Biochemist: This site mixes exposed aromatic and aliphatic side chains with charges of both signs. How does a binder cover the greasy parts without stranding a charge? The target is a TusA family sulfurtransferase from a Candidatus Bathyarchaeota archaeon, and the binder is a nanobody.

Target: MSSEISSKPHVIDVRGYSCPYPQYFTMRALRTLREDEVLEILLDNLPSLEIVQDYARKHGCKSVSAEKIGDNVWKITIRK

Starting nanobody: QVQLVESGGGLVQAGDSLRLSCAASGLDSIFNRMGWFRQAPGREREFVASINPNGRTYYGTDSVKGRFAISRDNAKNTMYLQMNSLKPEDTAVYYCAANEIIEIRRKFAYWGQGTQVTVSS

Predicted starting complex, target first:
Amino acid sequence: MSSEISSKPHVIDVRGYSCPYPQYFTMRALRTLREDEVLEILLDNLPSLEIVQDYARKHGCKSVSAEKIGDNVWKITIRK
Amino acid sequence: QVQLVESGGGLVQAGDSLRLSCAASGLDSIFNRMGWFRQAPGREREFVASINPNGRTYYGTDSVKGRFAISRDNAKNTMYLQMNSLKPEDTAVYYCAANEIIEIRRKFAYWGQGTQVTVSS
């Protein structure tokens, strides 16, 4: 698969993990994410919801948002 | 050093069941996704199923959905593929594979040598 300008989001599913793993996995994934690529993170650990978003905002990502997509399922969307 | 060793392959009749195992060493089960791929002669390698450390599963095509079930035992660092209602088109070499859960491009870095599954009609 060749890269695209408006590439499909990359997804990591970290549901079932508690602190600090969702943040840890996000930090590692962001290191390999290229500029303007989109990362979606699926999680079900409420304390991690703000921690992950704060990390992305503080580390220069172009946009960060979150939405609830199911019962106790949240999706964070990050554009690097 | 990472090693993945498949077992459980063999020759069976259409309609039979077979369970494949993949024993992993050198991997920390909490950080690694594991999966099964298969390759029939003259065809491209095909994704069959994968499973995250938290037990969440993913399946490739509708043709295996409902007939195959992937599972893992994190304490034994072992993954399984239960194959039911086998058909001749399931004939292939089945490969165990693994990658880190944070691998965003879904590239599997570790591979076993494969185990042959042959389903006769």

Structural biologist: Its CDR loops have to match both shape and charge. Residues are numbered sequentially along each chain, without an antibody scheme. Every structure and every shift in binding here is computed, with no measurement to confirm it.

Biochemist: Each design is compared with the incumbent, the best so far. What does E103S do in the nanobody's CDR3?

Structural biologist: E103 has no stable partner on the target, yet the design is predicted to bind more weakly. It has no reliable pose, and the contacts don't explain the loss.

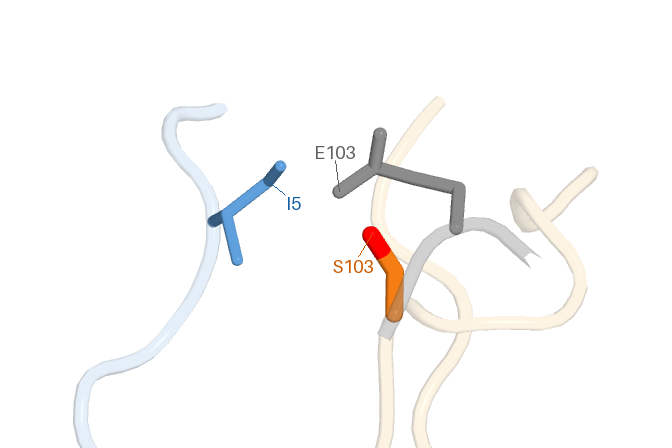
E103S near target I5, with the old side chain gray, the new one orange and target residues blue. Only one of the repeated predictions is pictured each time, with dashes for its possible hydrogen bonds; the text counts only contacts that most of the models share.

Biochemist: And R105S, in the same loop?

Structural biologist: R105 lies against target H10, hydrogen-bonds to the T32 backbone and forms a salt bridge with E37, though it is near the like-charged R34. Computed binding goes down. The pose is uncertain, but serine presumably lacks the reach and charge for that job.

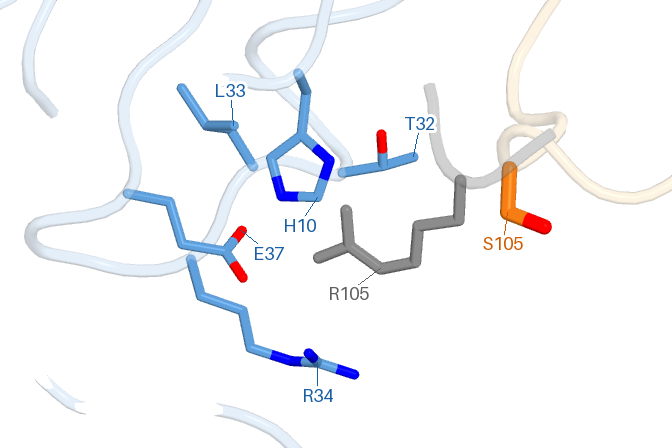
R105S, overlaid on the earlier pose, with target H10, T32, R34 and E37.

Biochemist: What about a large ring there, R105W?

Structural biologist: It takes away the same arginine contacts, and predicted affinity falls. No dependable pose emerges; bulk probably cannot stand in for the charge pairing with target E37.

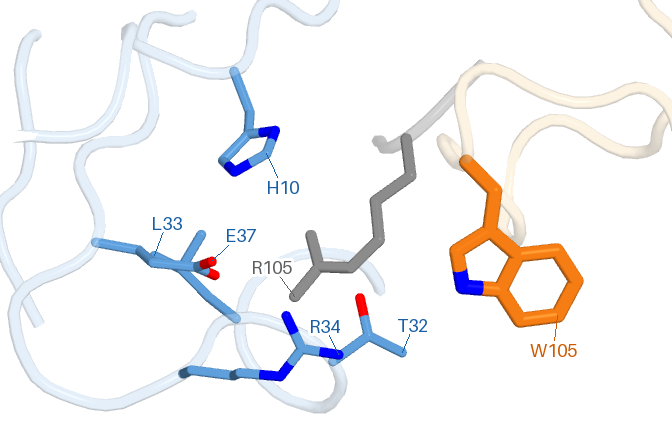
R105W, overlaid on the earlier pose, with target H10, T32, R34 and E37.

Biochemist: How does Y58F/I101R fare?

Structural biologist: Y58 in CDR2 hydrogen-bonds to target D13, and I101 in CDR3 rests on target F25. The pair is predicted to impair binding and leaves the placement unclear. Either losing the hydroxyl or putting a charge on a hydrophobic patch could be responsible.

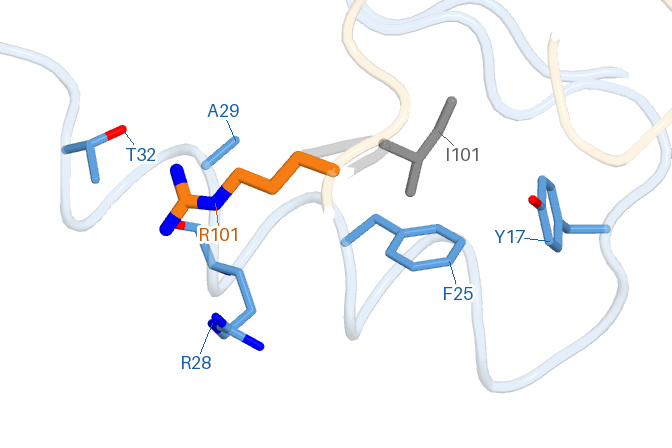
I101R, overlaid on the earlier pose, with target Y17, F25 and R28.

Biochemist: And R56Q in CDR2?

Structural biologist: R56 makes a salt bridge with target D13 while lying against the like-charged R15. The design is predicted to bind more weakly, with no trustworthy pose. In this background, the lost attraction may outweigh any relief from repulsion.

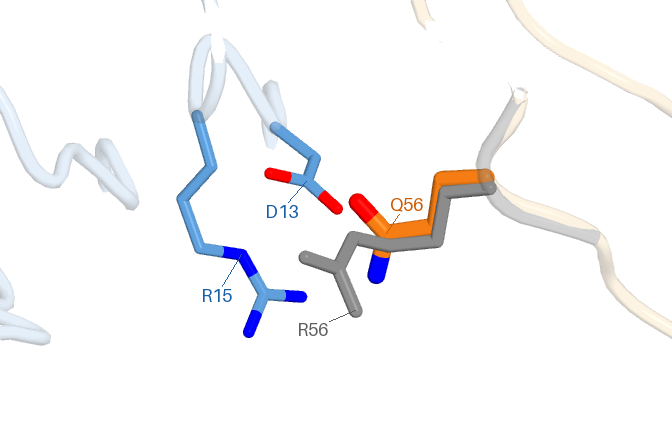
R56Q, overlaid on the earlier pose, with target D13 and R15.

Biochemist: What happens with Y58F/R105K?

Structural biologist: This alters the hydrogen bond from Y58 to target D13, and R105's contacts around H10, T32 and E37. Computed binding goes down, and the pose is unresolved. Lysine keeps the charge without arginine's flat, hydrogen-bonding head, but the missing hydroxyl could equally be the cause.

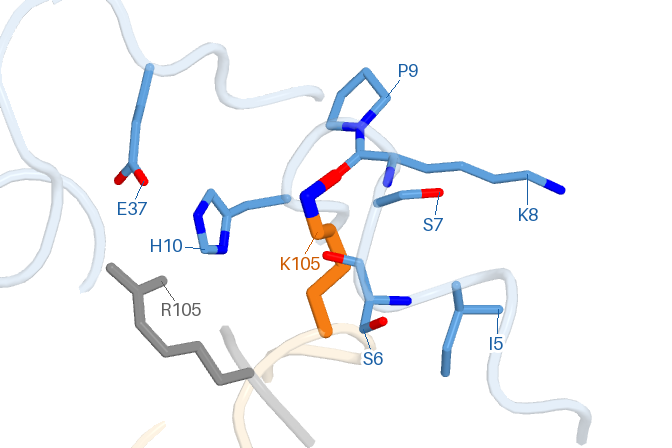
R105K with target P9, H10 and E37.

Biochemist: And R105H alone?

Structural biologist: Again the arginine bridging target T32 and E37 is removed. Predicted affinity falls, without a credible pose. Histidine is shorter and mostly neutral, so it probably cannot span those partners.

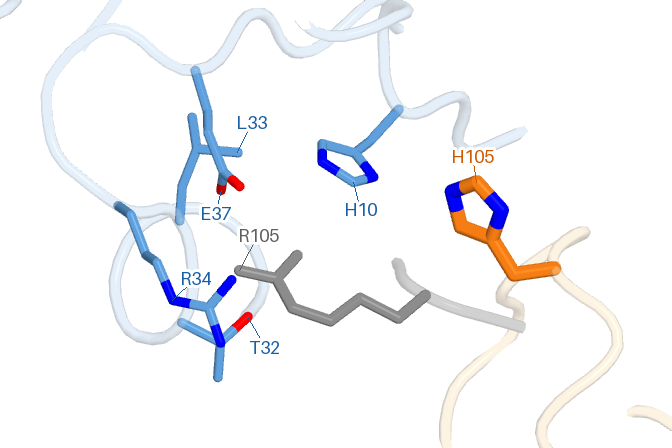
R105H, overlaid on the earlier pose, with target H10, T32, R34 and E37.

Biochemist: What does N99R do in CDR3?

Structural biologist: N99 has no lasting contact with the target. The design is predicted to bind more tightly and becomes the incumbent. R99 has no steady partner either, but binder I104 now reaches target L39, while binder R56 loses its salt bridge to D13. The effect may be indirect, through how the loop sits.

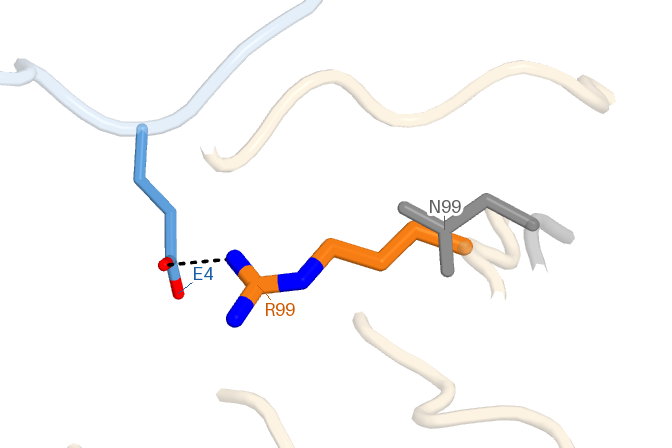
N99R near target E4.

Biochemist: Building on that, I30F/I101V?

Structural biologist: I30 in CDR1 makes a backbone hydrogen bond to target Y17, and I101 leans on target F25. The modelled interface improves, so both replacements are carried forward. F30 keeps the hydrogen bond and packs against Y17 and Y21, while V101 only grazes F25 and nearby residues. A ring among tyrosines is a plausible gain, though neither replacement is tested alone.

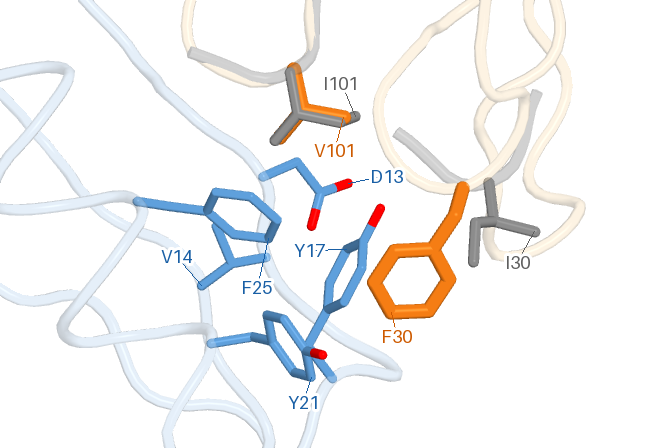
I30F/I101V with target Y17, Y21 and F25.

Biochemist: And S29F/F31Y, also in CDR1?

Structural biologist: S29 has no regular partner, while F31 sits against target Y21 and F25. Predicted affinity rises, making this the incumbent. F29 finds no stable contact, and Y31 retains F25 but not Y21. The contacts don't account for the gain or say which replacement supplies it.

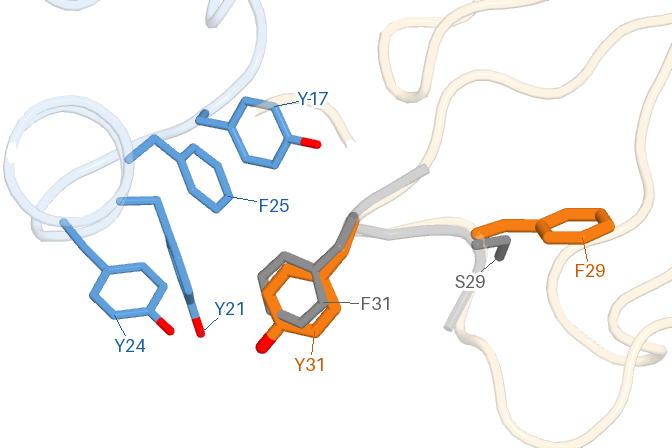
S29F/F31Y with target Y17, Y21, Y24 and F25.

Biochemist: How does R105S behave in this background?

Structural biologist: R105 now hydrogen-bonds to target H10, in addition to its earlier contacts. Computed binding goes down sharply, and the design cannot be placed with confidence. Serine likely leaves that whole polar network unserved.

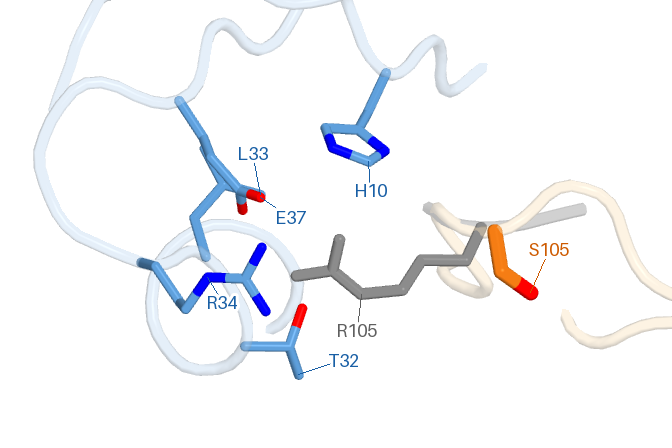
R105S with target H10, T32, R34 and E37.

Biochemist: What about N52R/N54Y in CDR2?

Structural biologist: N52 hydrogen-bonds to target D13, and N54 lies against R15 and bonds to its backbone. Predicted affinity is essentially unchanged, and the incumbent stays. R52 forms a salt bridge with D13 but approaches the positive R15, while Y54 rests on G16 and Y17. Binder Y58 gains a hydrogen bond to target R15, and binder R99 one to the V11 backbone. Gains and losses seem to cancel.

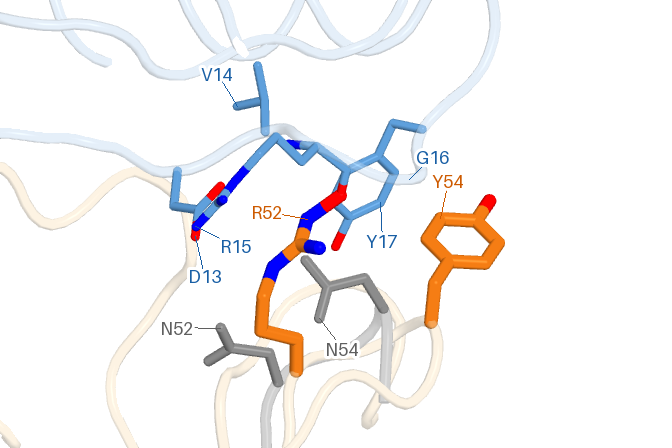
N52R/N54Y with target D13, R15, G16 and Y17.

Biochemist: And N52Y/I104L?

Structural biologist: N52 has that bond to target D13. I104, in CDR3, nestles among target H10, A29, T32, L33 and L39, with a backbone hydrogen bond to H10. The modelled interface deteriorates markedly. Y52 touches D13 without the hydrogen bond, and L104 loses T32 and L39. Either loss could matter.

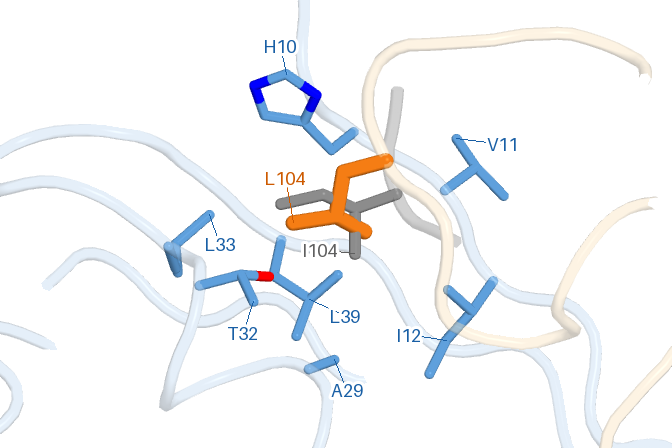
I104L with target H10, A29, T32, L33 and L39.

Biochemist: What about I102L/I104L?

Structural biologist: I102 lies across target F25 and R28, and I104 occupies the pocket just described. The design is predicted to bind far more weakly. L102 keeps its partners, but L104 retains only H10 and A29. Binder R105 loses its bond to the target's T32 backbone, although binder R106 gains contact with V11. Leucine branches farther from the backbone than isoleucine and apparently fits the pocket less well, but I104L is never tested alone.

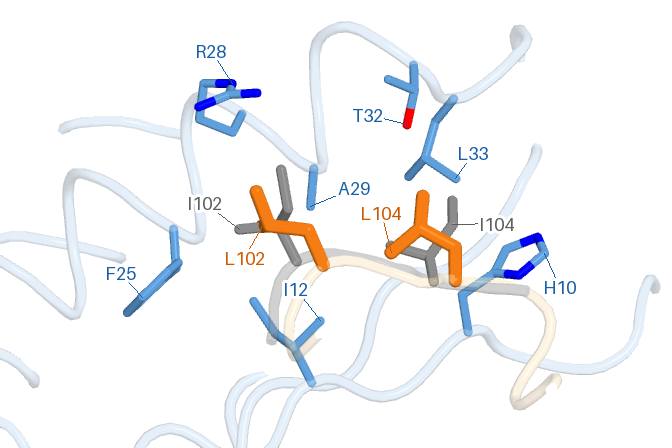
I102L/I104L with target H10, F25, R28, A29 and L33.

Biochemist: Back in CDR1, what does Y31N do?

Structural biologist: Y31 packs against target F25. The replacement is predicted to impair binding. N31 merely brushes Y17 and F25, which suggests that this position needs the broad face that phenylalanine or tyrosine offers.

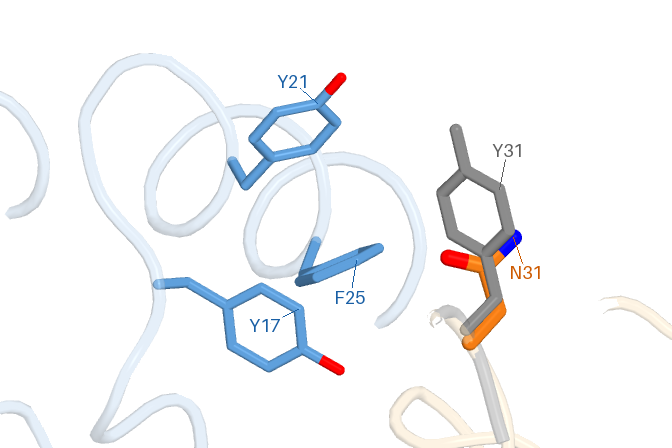
Y31N with target Y17, Y21 and F25.

Biochemist: And E103S on the present incumbent?

Structural biologist: E103 makes only glancing contact with target V11 and I12. Predicted affinity falls steeply. S103 still skims I12, so direct contacts explain little. The glutamate may help organize this arginine-rich loop, but that is conjecture.

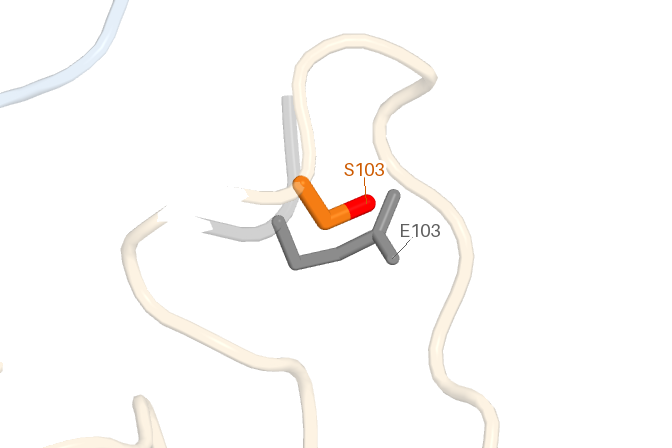
E103S, with no target residue close enough to draw.

Biochemist: How about I104V/R105W?

Structural biologist: I104 fills the pocket by target A29, L33 and L39, and R105 links H10, T32 and E37. Computed binding drops a long way, with no convincing pose. Valine may underfill the pocket, but R105W alone was already unfavorable in the earlier background, so valine's share is unknown.

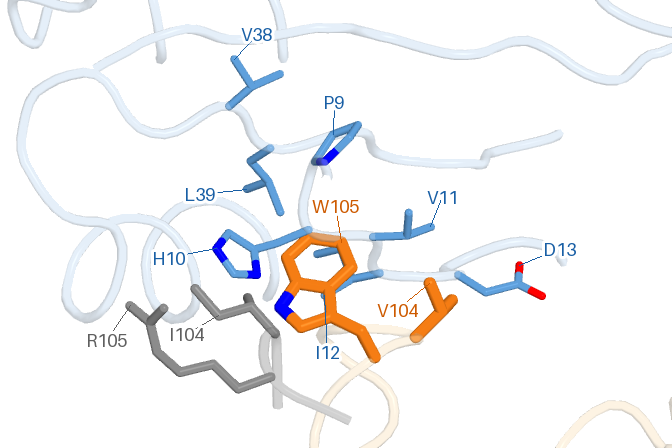
I104V/R105W, overlaid on the earlier pose, with target H10, I12 and L39.

Biochemist: And V101P in CDR3?

Structural biologist: In the incumbent, V101 rests against target F25. The design is predicted to bind much more weakly, and its pose is doubtful. Proline restricts the backbone and removes an amide hydrogen, which may distort the loop.

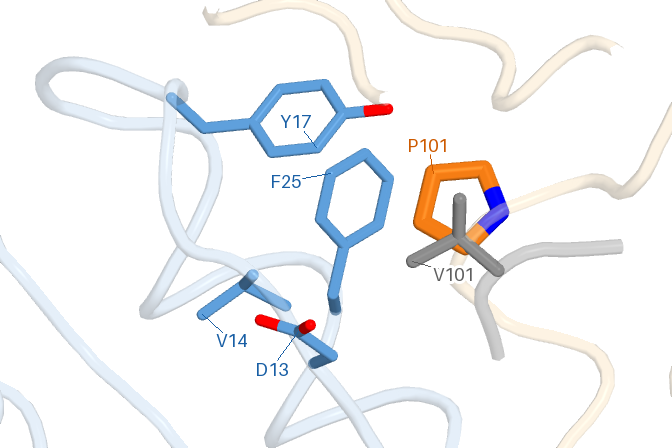
V101P with target D13, V14, Y17 and F25.

Biochemist: What does E100T/R106A do?

Structural biologist: Both are CDR3 positions: E100 lightly touches target R28, and R106 lightly touches P9 and V11. The pair is predicted to impair binding severely, leaving no reliable pose. Such faint contacts hardly explain it; either charge might support the loop's shape.

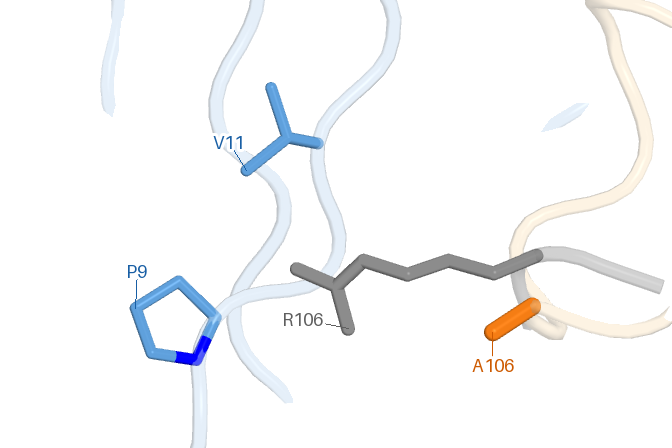
R106A with target P9 and V11.

Biochemist: Which design comes out best overall?

Structural biologist: The one carrying S29F/I30F/F31Y/N99R/I101V. It is predicted to bind far more tightly than the start, with moderate confidence in the modelled interface.

Final nanobody: QVQLVESGGGLVQAGDSLRLSCAASGLDFFYNRMGWFRQAPGREREFVASINPNGRTYYGTDSVKGRFAISRDNAKNTMYLQMNSLKPEDTAVYYCAAREVIEIRRKFAYWGQGTQVTVSS

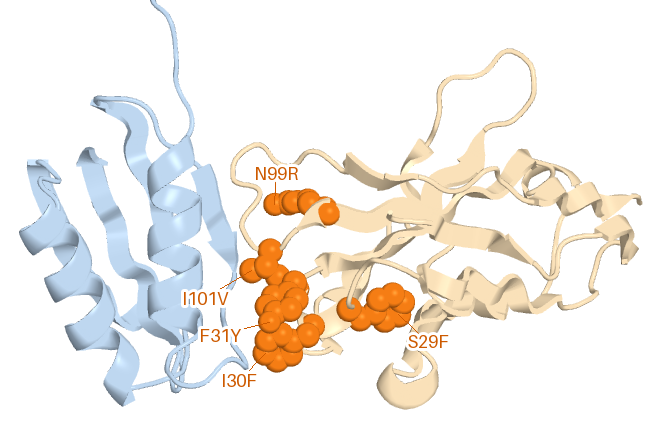
The whole final complex, with the target pale blue, the binder pale orange and side chains that differ from the start as orange spheres.

Biochemist: So what does this target want from a binder?

Structural biologist: The predictions favor aromatic residues at binder positions 30 and 31, against target Y17, Y21 and F25, with branched hydrophobic residues at 101 and 102 also covering F25. They favor isoleucine at 104, in the pocket lined by target H10, A29, T32, L33 and L39, and arginine at 105 to reach H10, the T32 backbone and E37. In CDR2, polar side chains at 52 and 54 serve target D13 and R15, with some room for alternatives, while R56 lies along R15.

They argue against replacing R105, putting proline at 101, shrinking 31 to asparagine or trading R56 for glutamine. Leucine or valine at 104 looks risky, though the evidence comes only from paired replacements. They also favor keeping R99, E103 and, as a pair, E100 and R106: a residue that scarcely meets the target can still matter to predicted binding.